# Design review: a minibinder against a bacterial PIN domain

A phenylalanine sits at the center of this site on the target, a bacterial PIN domain-containing protein, and all three helices of the 66-residue starting binder reach it. Both the structures and the binding outcomes drawn from them are computed, not measured.

Target sequence: MLKVVLDTNVLISAILFGGKPRQILEKAIRGEIRLCLSEPILEELGGVLRRSKFDYSPEMIQFILTELTGIADFVNPSETIDIVLEDPDDNRILECAVGAEANYIITGDFHLRKLSRYRNIEVLNVVEFLTRYS

Starting binder: QPTLLELLIKVQRPVAKYILKKMGDEEIEESVEEITEKLDEFFDEFGDEFTDPDEFVDEFIEKLLN

A model of the two together, with the target as the first chain:
Amino acid sequence: MLKVVLDTNVLISAILFGGKPRQILEKAIRGEIRLCLSEPILEELGGVLRRSKFDYSPEMIQFILTELTGIADFVNPSETIDIVLEDPDDNRILECAVGAEANYIITGDFHLRKLSRYRNIEVLNVVEFLTRYS
Amino acid sequence: QPTLLELLIKVQRPVAKYILKKMGDEEIEESVEEITEKLDEFFDEFGDEFTDPDEFVDEFIEKLLN
């Protein structure tokens, strides 16, 4: 079973806007891939929703986080990674992926995509992943 | 897909409401459902490059009004 980590923007897109990121989330819901999450990723997602202009109540934010946790493999990363200085949240994505022994990180972020591969983890954007696993 | 449908309905409604509010109370006849469908199509065409969901929605509104 493929294990994937979605960065926060891909998660937000899948949840709020739809499109191709939602197709990846749908694959995880159907059990075709294994979505991996960690507490730092959930915290970042919750923070973005709270700061947004969409007026999500705390109850709605908790509902979103709970539903994601219900479909994902939750990991507790043991290794600290600090190689992306420009965006600490990218390091949290790397930590989750390493801790989960993920196959892929799915992101549009330039700093992560520039890596192309971190250890045995391949970094793809949404279109690249779906082209390979449609 | 009950879980996916419930998540879609519940989470996308505040986004659609924000869009309708930003377009004003003037002569806007589109529904929440219509806005949601247009948003999904807009994301498919333009979506991979944003870093801020509020900015993405503002760009959508600009495109919709033009």

That phenylalanine is target F17. Binder helix 1 runs from target I29 and F63 toward the target loop carrying K53, F54 and Y56. Helix 2 lies by target S13, G19 and K20, and helix 3 meets target F17 and F54. All mutations are in the binder. Each design is built on and compared with the reference, the best design so far.

## Helix 1 and the Y56 loop

P14Q ranks far higher than the starting binder and becomes the reference. The proline rests against target Y56, whereas the glutamine only grazes target D55 and Y56. Elsewhere, binder L4 gains target L68 and binder V11 gains target M60, though V11 loses its backbone hydrogen bond to Y56. Proline interrupts helical hydrogen bonding, so removing it plausibly lets the whole helix sit better.

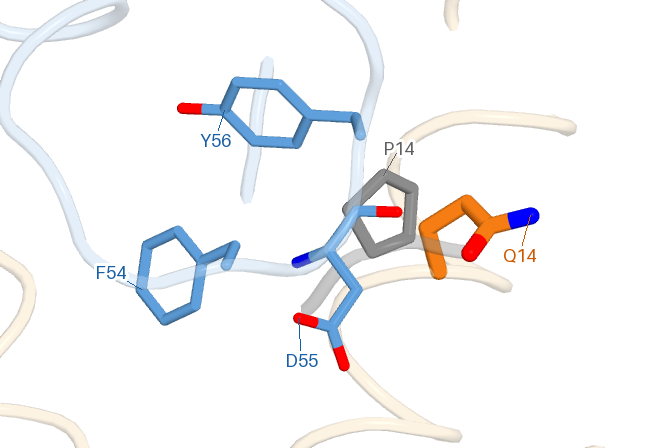
P14Q beside target F54, D55 and Y56, with the old side chain in gray, the new one in orange and target residues in blue. Throughout, dashed lines are the polar contacts of just the one model drawn; a bond that most other predictions lack is treated as absent in the text.

## Around target F17 and L25

L8F/D44N ranks lower than the reference. In helix 1, F8 keeps the leucine's contacts with target I15 and L25 but trades a backbone hydrogen bond to target R22 for packing. In helix 2, N44 still hydrogen bonds to the backbone of target K20 but no longer packs against that residue. Either mutation could be responsible.

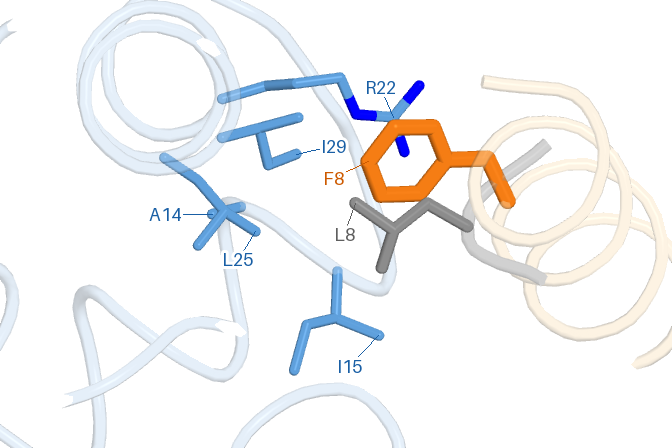
L8F among target I15, R22, L25 and I29.

With L39Q, the design ranks lower. The helix 2 leucine lies against target F17, while the glutamine makes only slight contact with target L16 and F17. A polar amide is probably a poor substitute for hydrocarbon next to that ring.

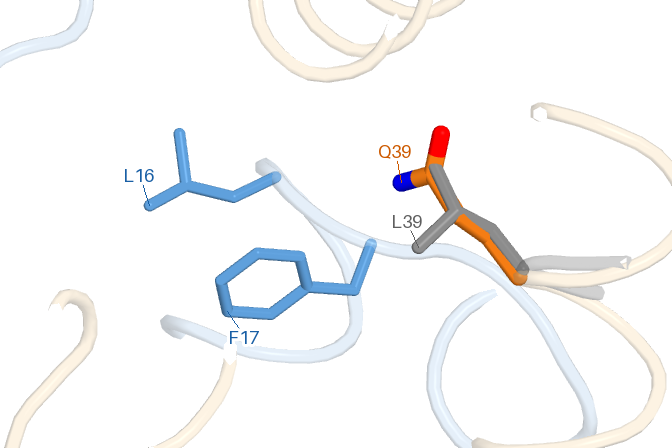
L39Q next to target L16 and F17.

L8F alone also ranks lower. The ring meets target R22, L25 and I29, giving up target I15 and the backbone hydrogen bond to R22. This mutation therefore carries a cost without D44N, perhaps because a rigid ring fits here less well than leucine.

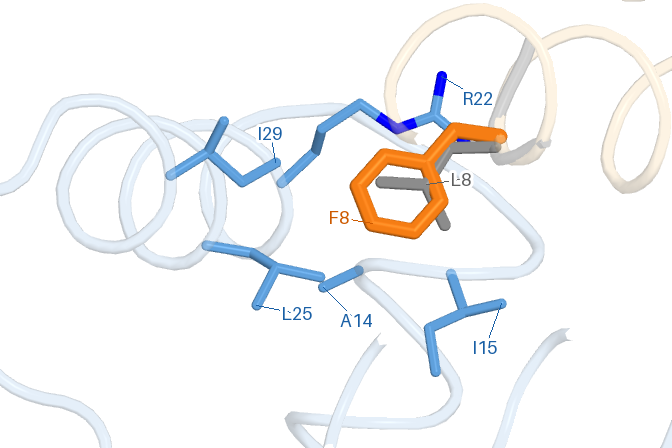
L8F with target A14, I15, R22, L25 and I29.

## The hydrophobic surface under helices 1 and 3

L7Y/L8Y ranks far lower. Binder Y7 keeps target F63 but exchanges I64 and E67 for M60. Binder Y8 stays on target I15 and L25 without the backbone hydrogen bond to R22. Adjacent tyrosines may crowd this face of helix 1, although their separate effects are unknown.

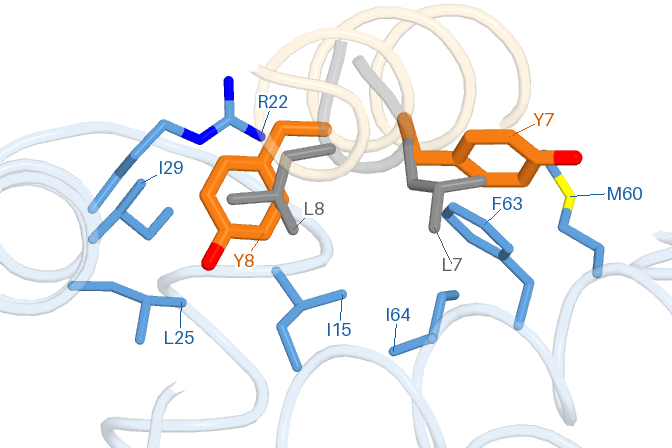
L7Y/L8Y facing target I15, R22, L25, M60, F63 and I64.

V11P/P53F likewise ranks far lower. In the reference, binder V11 sits among target I15, L16, Y56, M60 and I64, and binder P53 among target I12, L16, F17, V48 and F54. The mutant cannot be placed reliably on the target, so its contacts are unknown. Proline may distort helix 1, phenylalanine may be too large for its place on helix 3, or both.

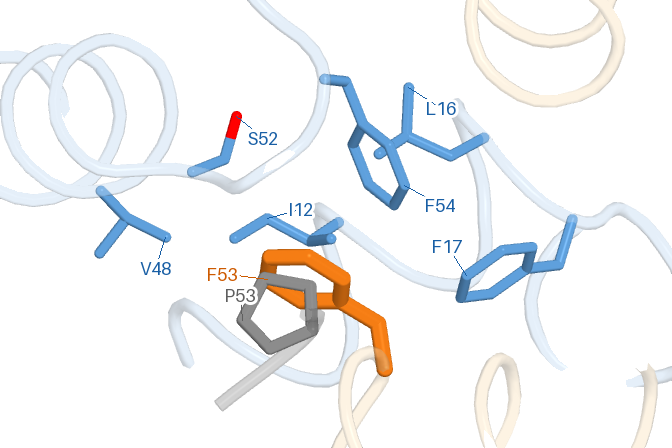
P53F, one mutation of the pair, near target I12, L16, F17, V48 and F54.

The L4R/Q12R design ranks far lower, again with no trustworthy model of the complex. Binder L4 normally contacts target I29, E67, L68 and I71, while binder Q12 hydrogen bonds to target R22 and the F17 backbone. One arginine would bring charge to a largely nonpolar patch and the other would approach a like charge, so either could explain the result.

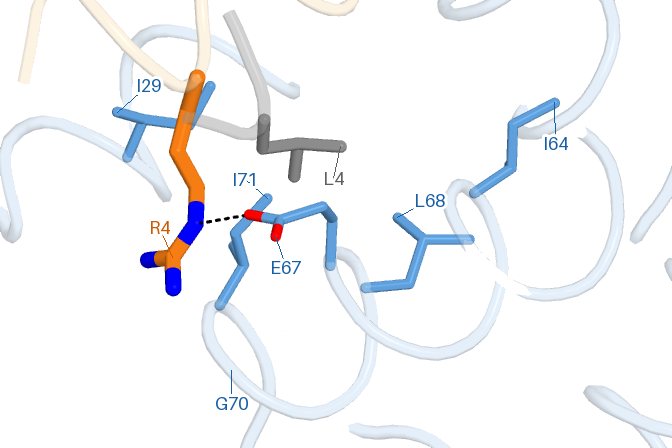
L4R, one mutation of the pair, near target I29, E67, L68 and I71.

L4V ranks level with the reference, which is retained. Valine holds target I29 and E67 but falls short of L68 and I71, suggesting that the extra reach of leucine is dispensable.

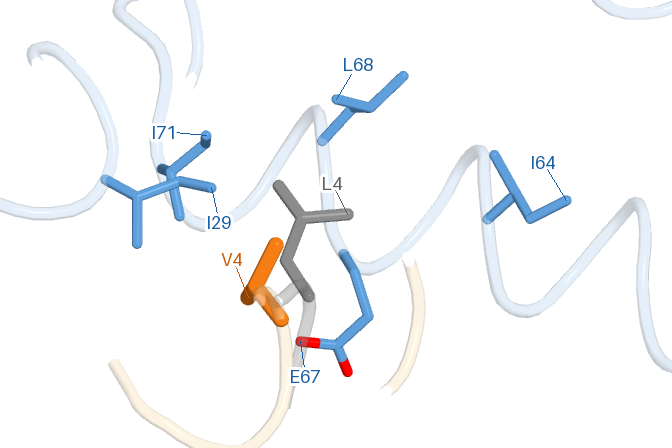
L4V alongside target I29, E67, L68 and I71.

## Polar contacts and the binder's N-terminus

D54P leaves the ranking essentially unchanged. The helix 3 aspartate touches target S52 and K53 and hydrogen bonds to the K53 backbone, while proline makes no consistent contact. Those interactions seem to add little, or proline compensates by suiting the start of a helix.

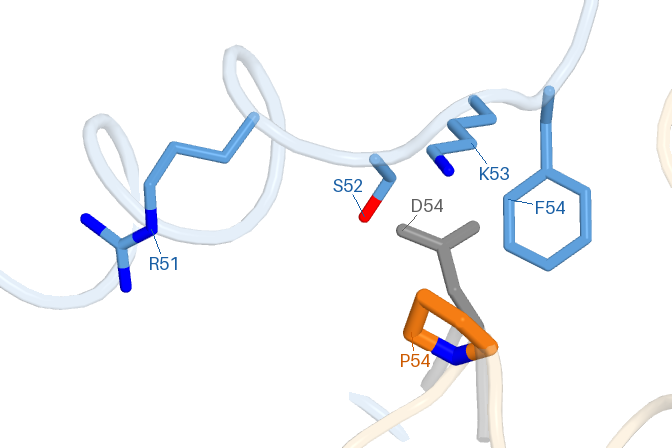
D54P by target R51, S52, K53 and F54.

Q12A ranks lower. The glutamine links the target's F17 backbone and R22 through hydrogen bonds and packs against both residues. Alanine merely brushes target I15, L16 and R22, and the missing link is the likely cost.

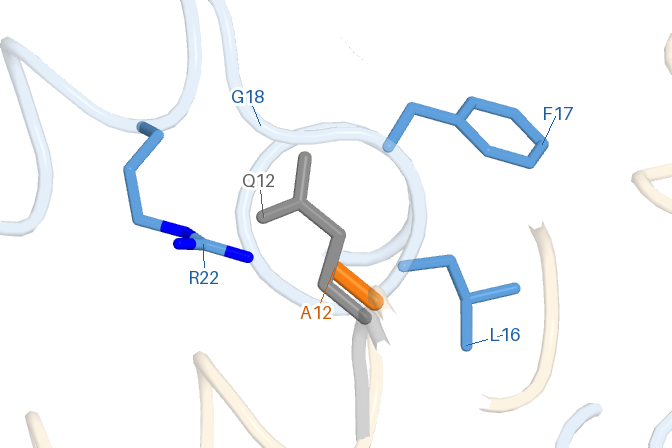
Q12A opposite target L16, F17, G18 and R22.

For T3I, the rank is about the same. Just ahead of helix 1, isoleucine turns a glancing contact with target E67 into steadier packing, which apparently matters little at this edge of the site.

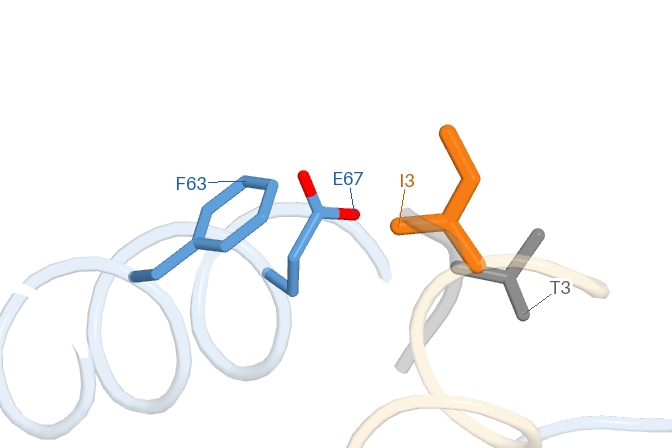
T3I near target F63 and E67.

Q12N ranks lower than the reference. Asparagine keeps the hydrogen bond to target R22, but it bonds to the backbone of target L16 instead of F17 and loses the glutamine's packing. Together with Q12A, this suggests that the position needs length as well as an amide.

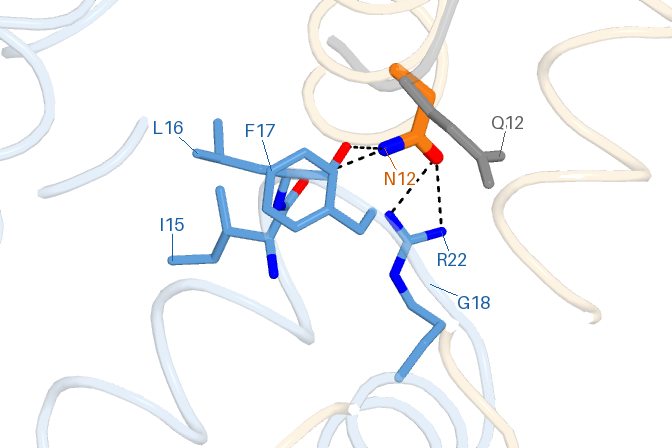
Q12N with target I15, L16, F17, G18 and R22.

## Packing along helices 1 and 2

V11L/K21N comes out lower in rank. Binder L11 keeps target Y56, M60 and I64 and makes a backbone hydrogen bond to Y56, but leaves target I15 and L16. Binder N21 loses the lysine's salt bridge to target D55. Altered packing and the lost charge pair are both plausible causes.

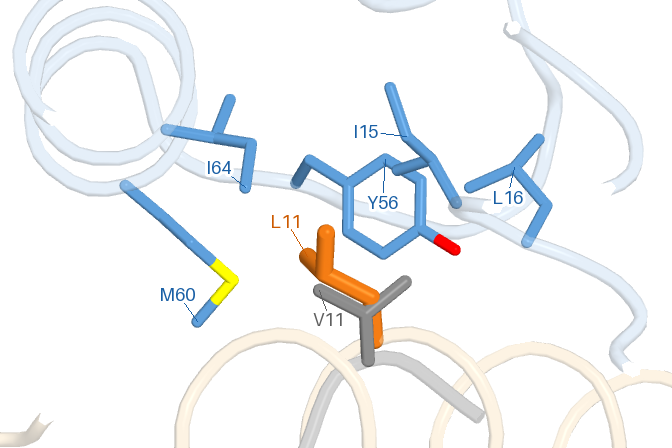
V11L amid target I15, L16, Y56, M60 and I64.

F43Y ranks on a par with the reference. The helix 2 phenylalanine contacts target S13 and F17, whereas tyrosine contacts S13 and P21 and adds a hydrogen bond to S13. Binder G47 loses its own backbone hydrogen bond to that serine, so gains and losses may cancel.

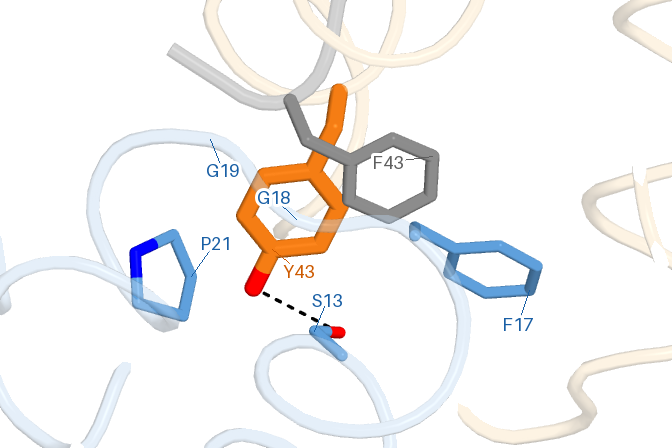
F43Y beside target S13, F17 and P21.

L4Y ranks lower. Tyrosine keeps target I29, E67 and I71 but loses L68, and binder L8 loses target L25 and its backbone hydrogen bond to R22. Since valine gives up L68 without penalty, the ring's bulk or polarity is the likelier problem.

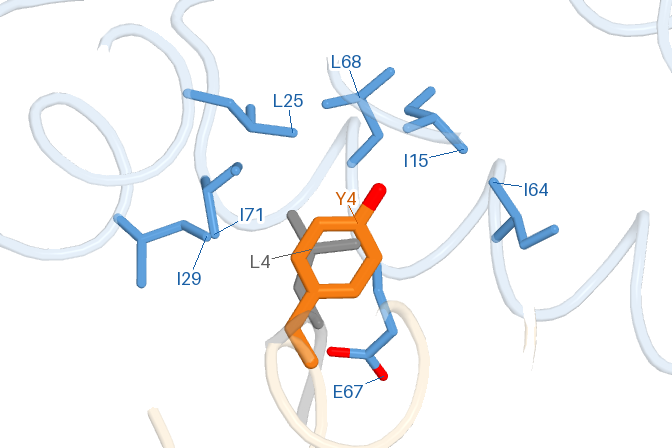
L4Y among target L25, I29, E67, L68 and I71.

## Target F63 and the glycine loop

L7F/D40E makes no appreciable difference to the rank. Binder F7 keeps target F63 and I64 and exchanges E67 for M60. Binder E40 lies against target G18 and G19, without the aspartate's hydrogen bond to the G19 backbone. Both mutations appear tolerated, though opposing effects could be hidden.

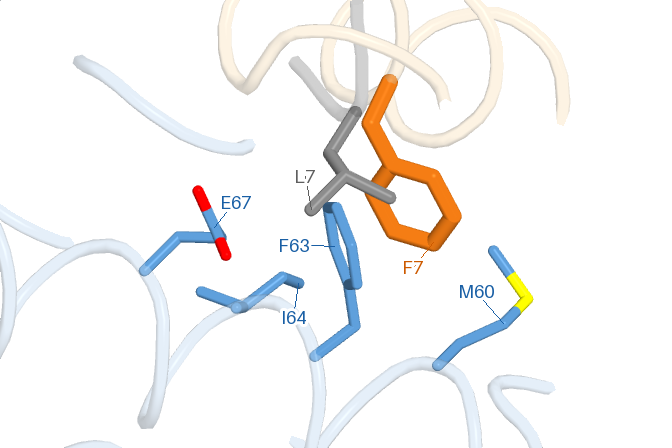
L7F facing target M60, F63, I64 and E67.

S31K/D40A ranks higher and becomes the reference, with P14Q carried along. Binder position 31 has no lasting target contact as either serine or lysine. Binder A40 loses the hydrogen bond to the target G19 backbone and only skims F17, G18 and G19.

Elsewhere, binder L5 gains target I29 and binder Q14 bonds to the target F54 backbone. These contacts also appear in lower-ranking designs, so they do not explain the gain. Both new residues favor helices more than those they replace, and alanine avoids burying a charge, but neither mutation can be credited alone.

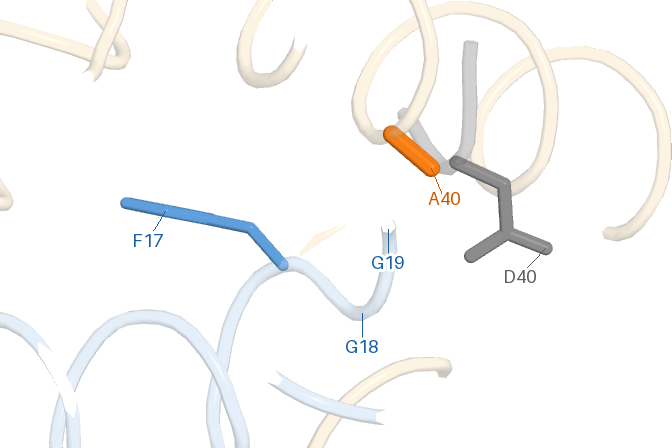
D40A next to target F17, G18 and G19.

## The rim at target N125

D48E ranks about the same as this new reference and is not kept. From the binder loop after helix 2, aspartate scarcely reaches target G108 and N125. Glutamate contacts both and hydrogen bonds to N125, a bond that may be worth little where water can compete.

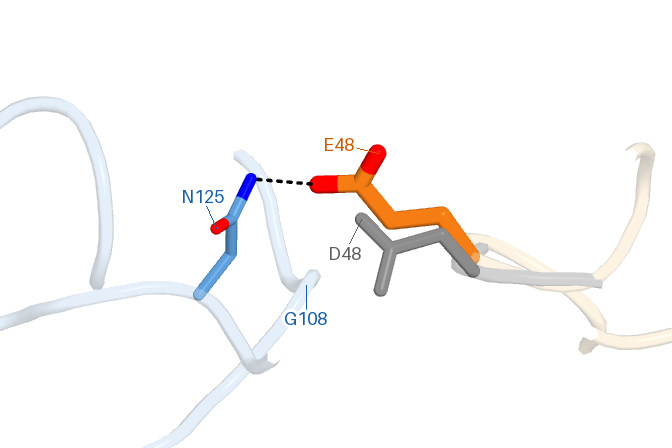
D48E near target G108 and N125.

## The interface as a whole

The best design is P14Q/S31K/D40A. It ranks far higher than the starting binder, and its interface is predicted with confidence.

Final binder: QPTLLELLIKVQRQVAKYILKKMGDEEIEEKVEEITEKLAEFFDEFGDEFTDPDEFVDEFIEKLLN

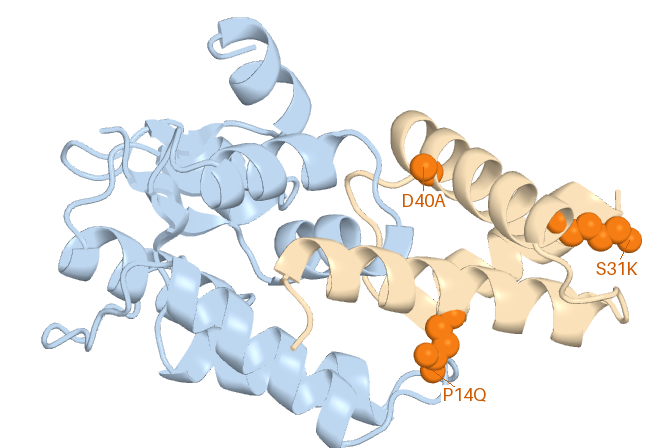
The final complex, with the target in pale blue, the binder in pale orange and the P14Q/S31K/D40A side chains as orange spheres.

The predictions favor a binder that surrounds target F17 with hydrophobic side chains, here L39, F43, F50, F56 and V57. On helix 1, binder L4, L7, L8 and V11 cover the neighboring nonpolar surface. Leucine or valine suits position 4, and leucine is the best residue tried at 8. Among polar contacts, binder Q12 has the clearest support, reaching both target R22 and the F17 backbone. Glutamine is strongly favored over proline at binder position 14, and K31 with A40 is favored as a pair.

The rankings argue against proline within helix 1, aromatic rings at binder positions 4 and 8, a shorter side chain at 12 and a polar one at 39. Arginine at 4 or 12, phenylalanine at 53, leucine at 11 and loss of the lysine at 21 are suspect, but appear only in paired mutations. Extra rim contacts from binder positions 3 and 48 bring no clear gain in predicted binding.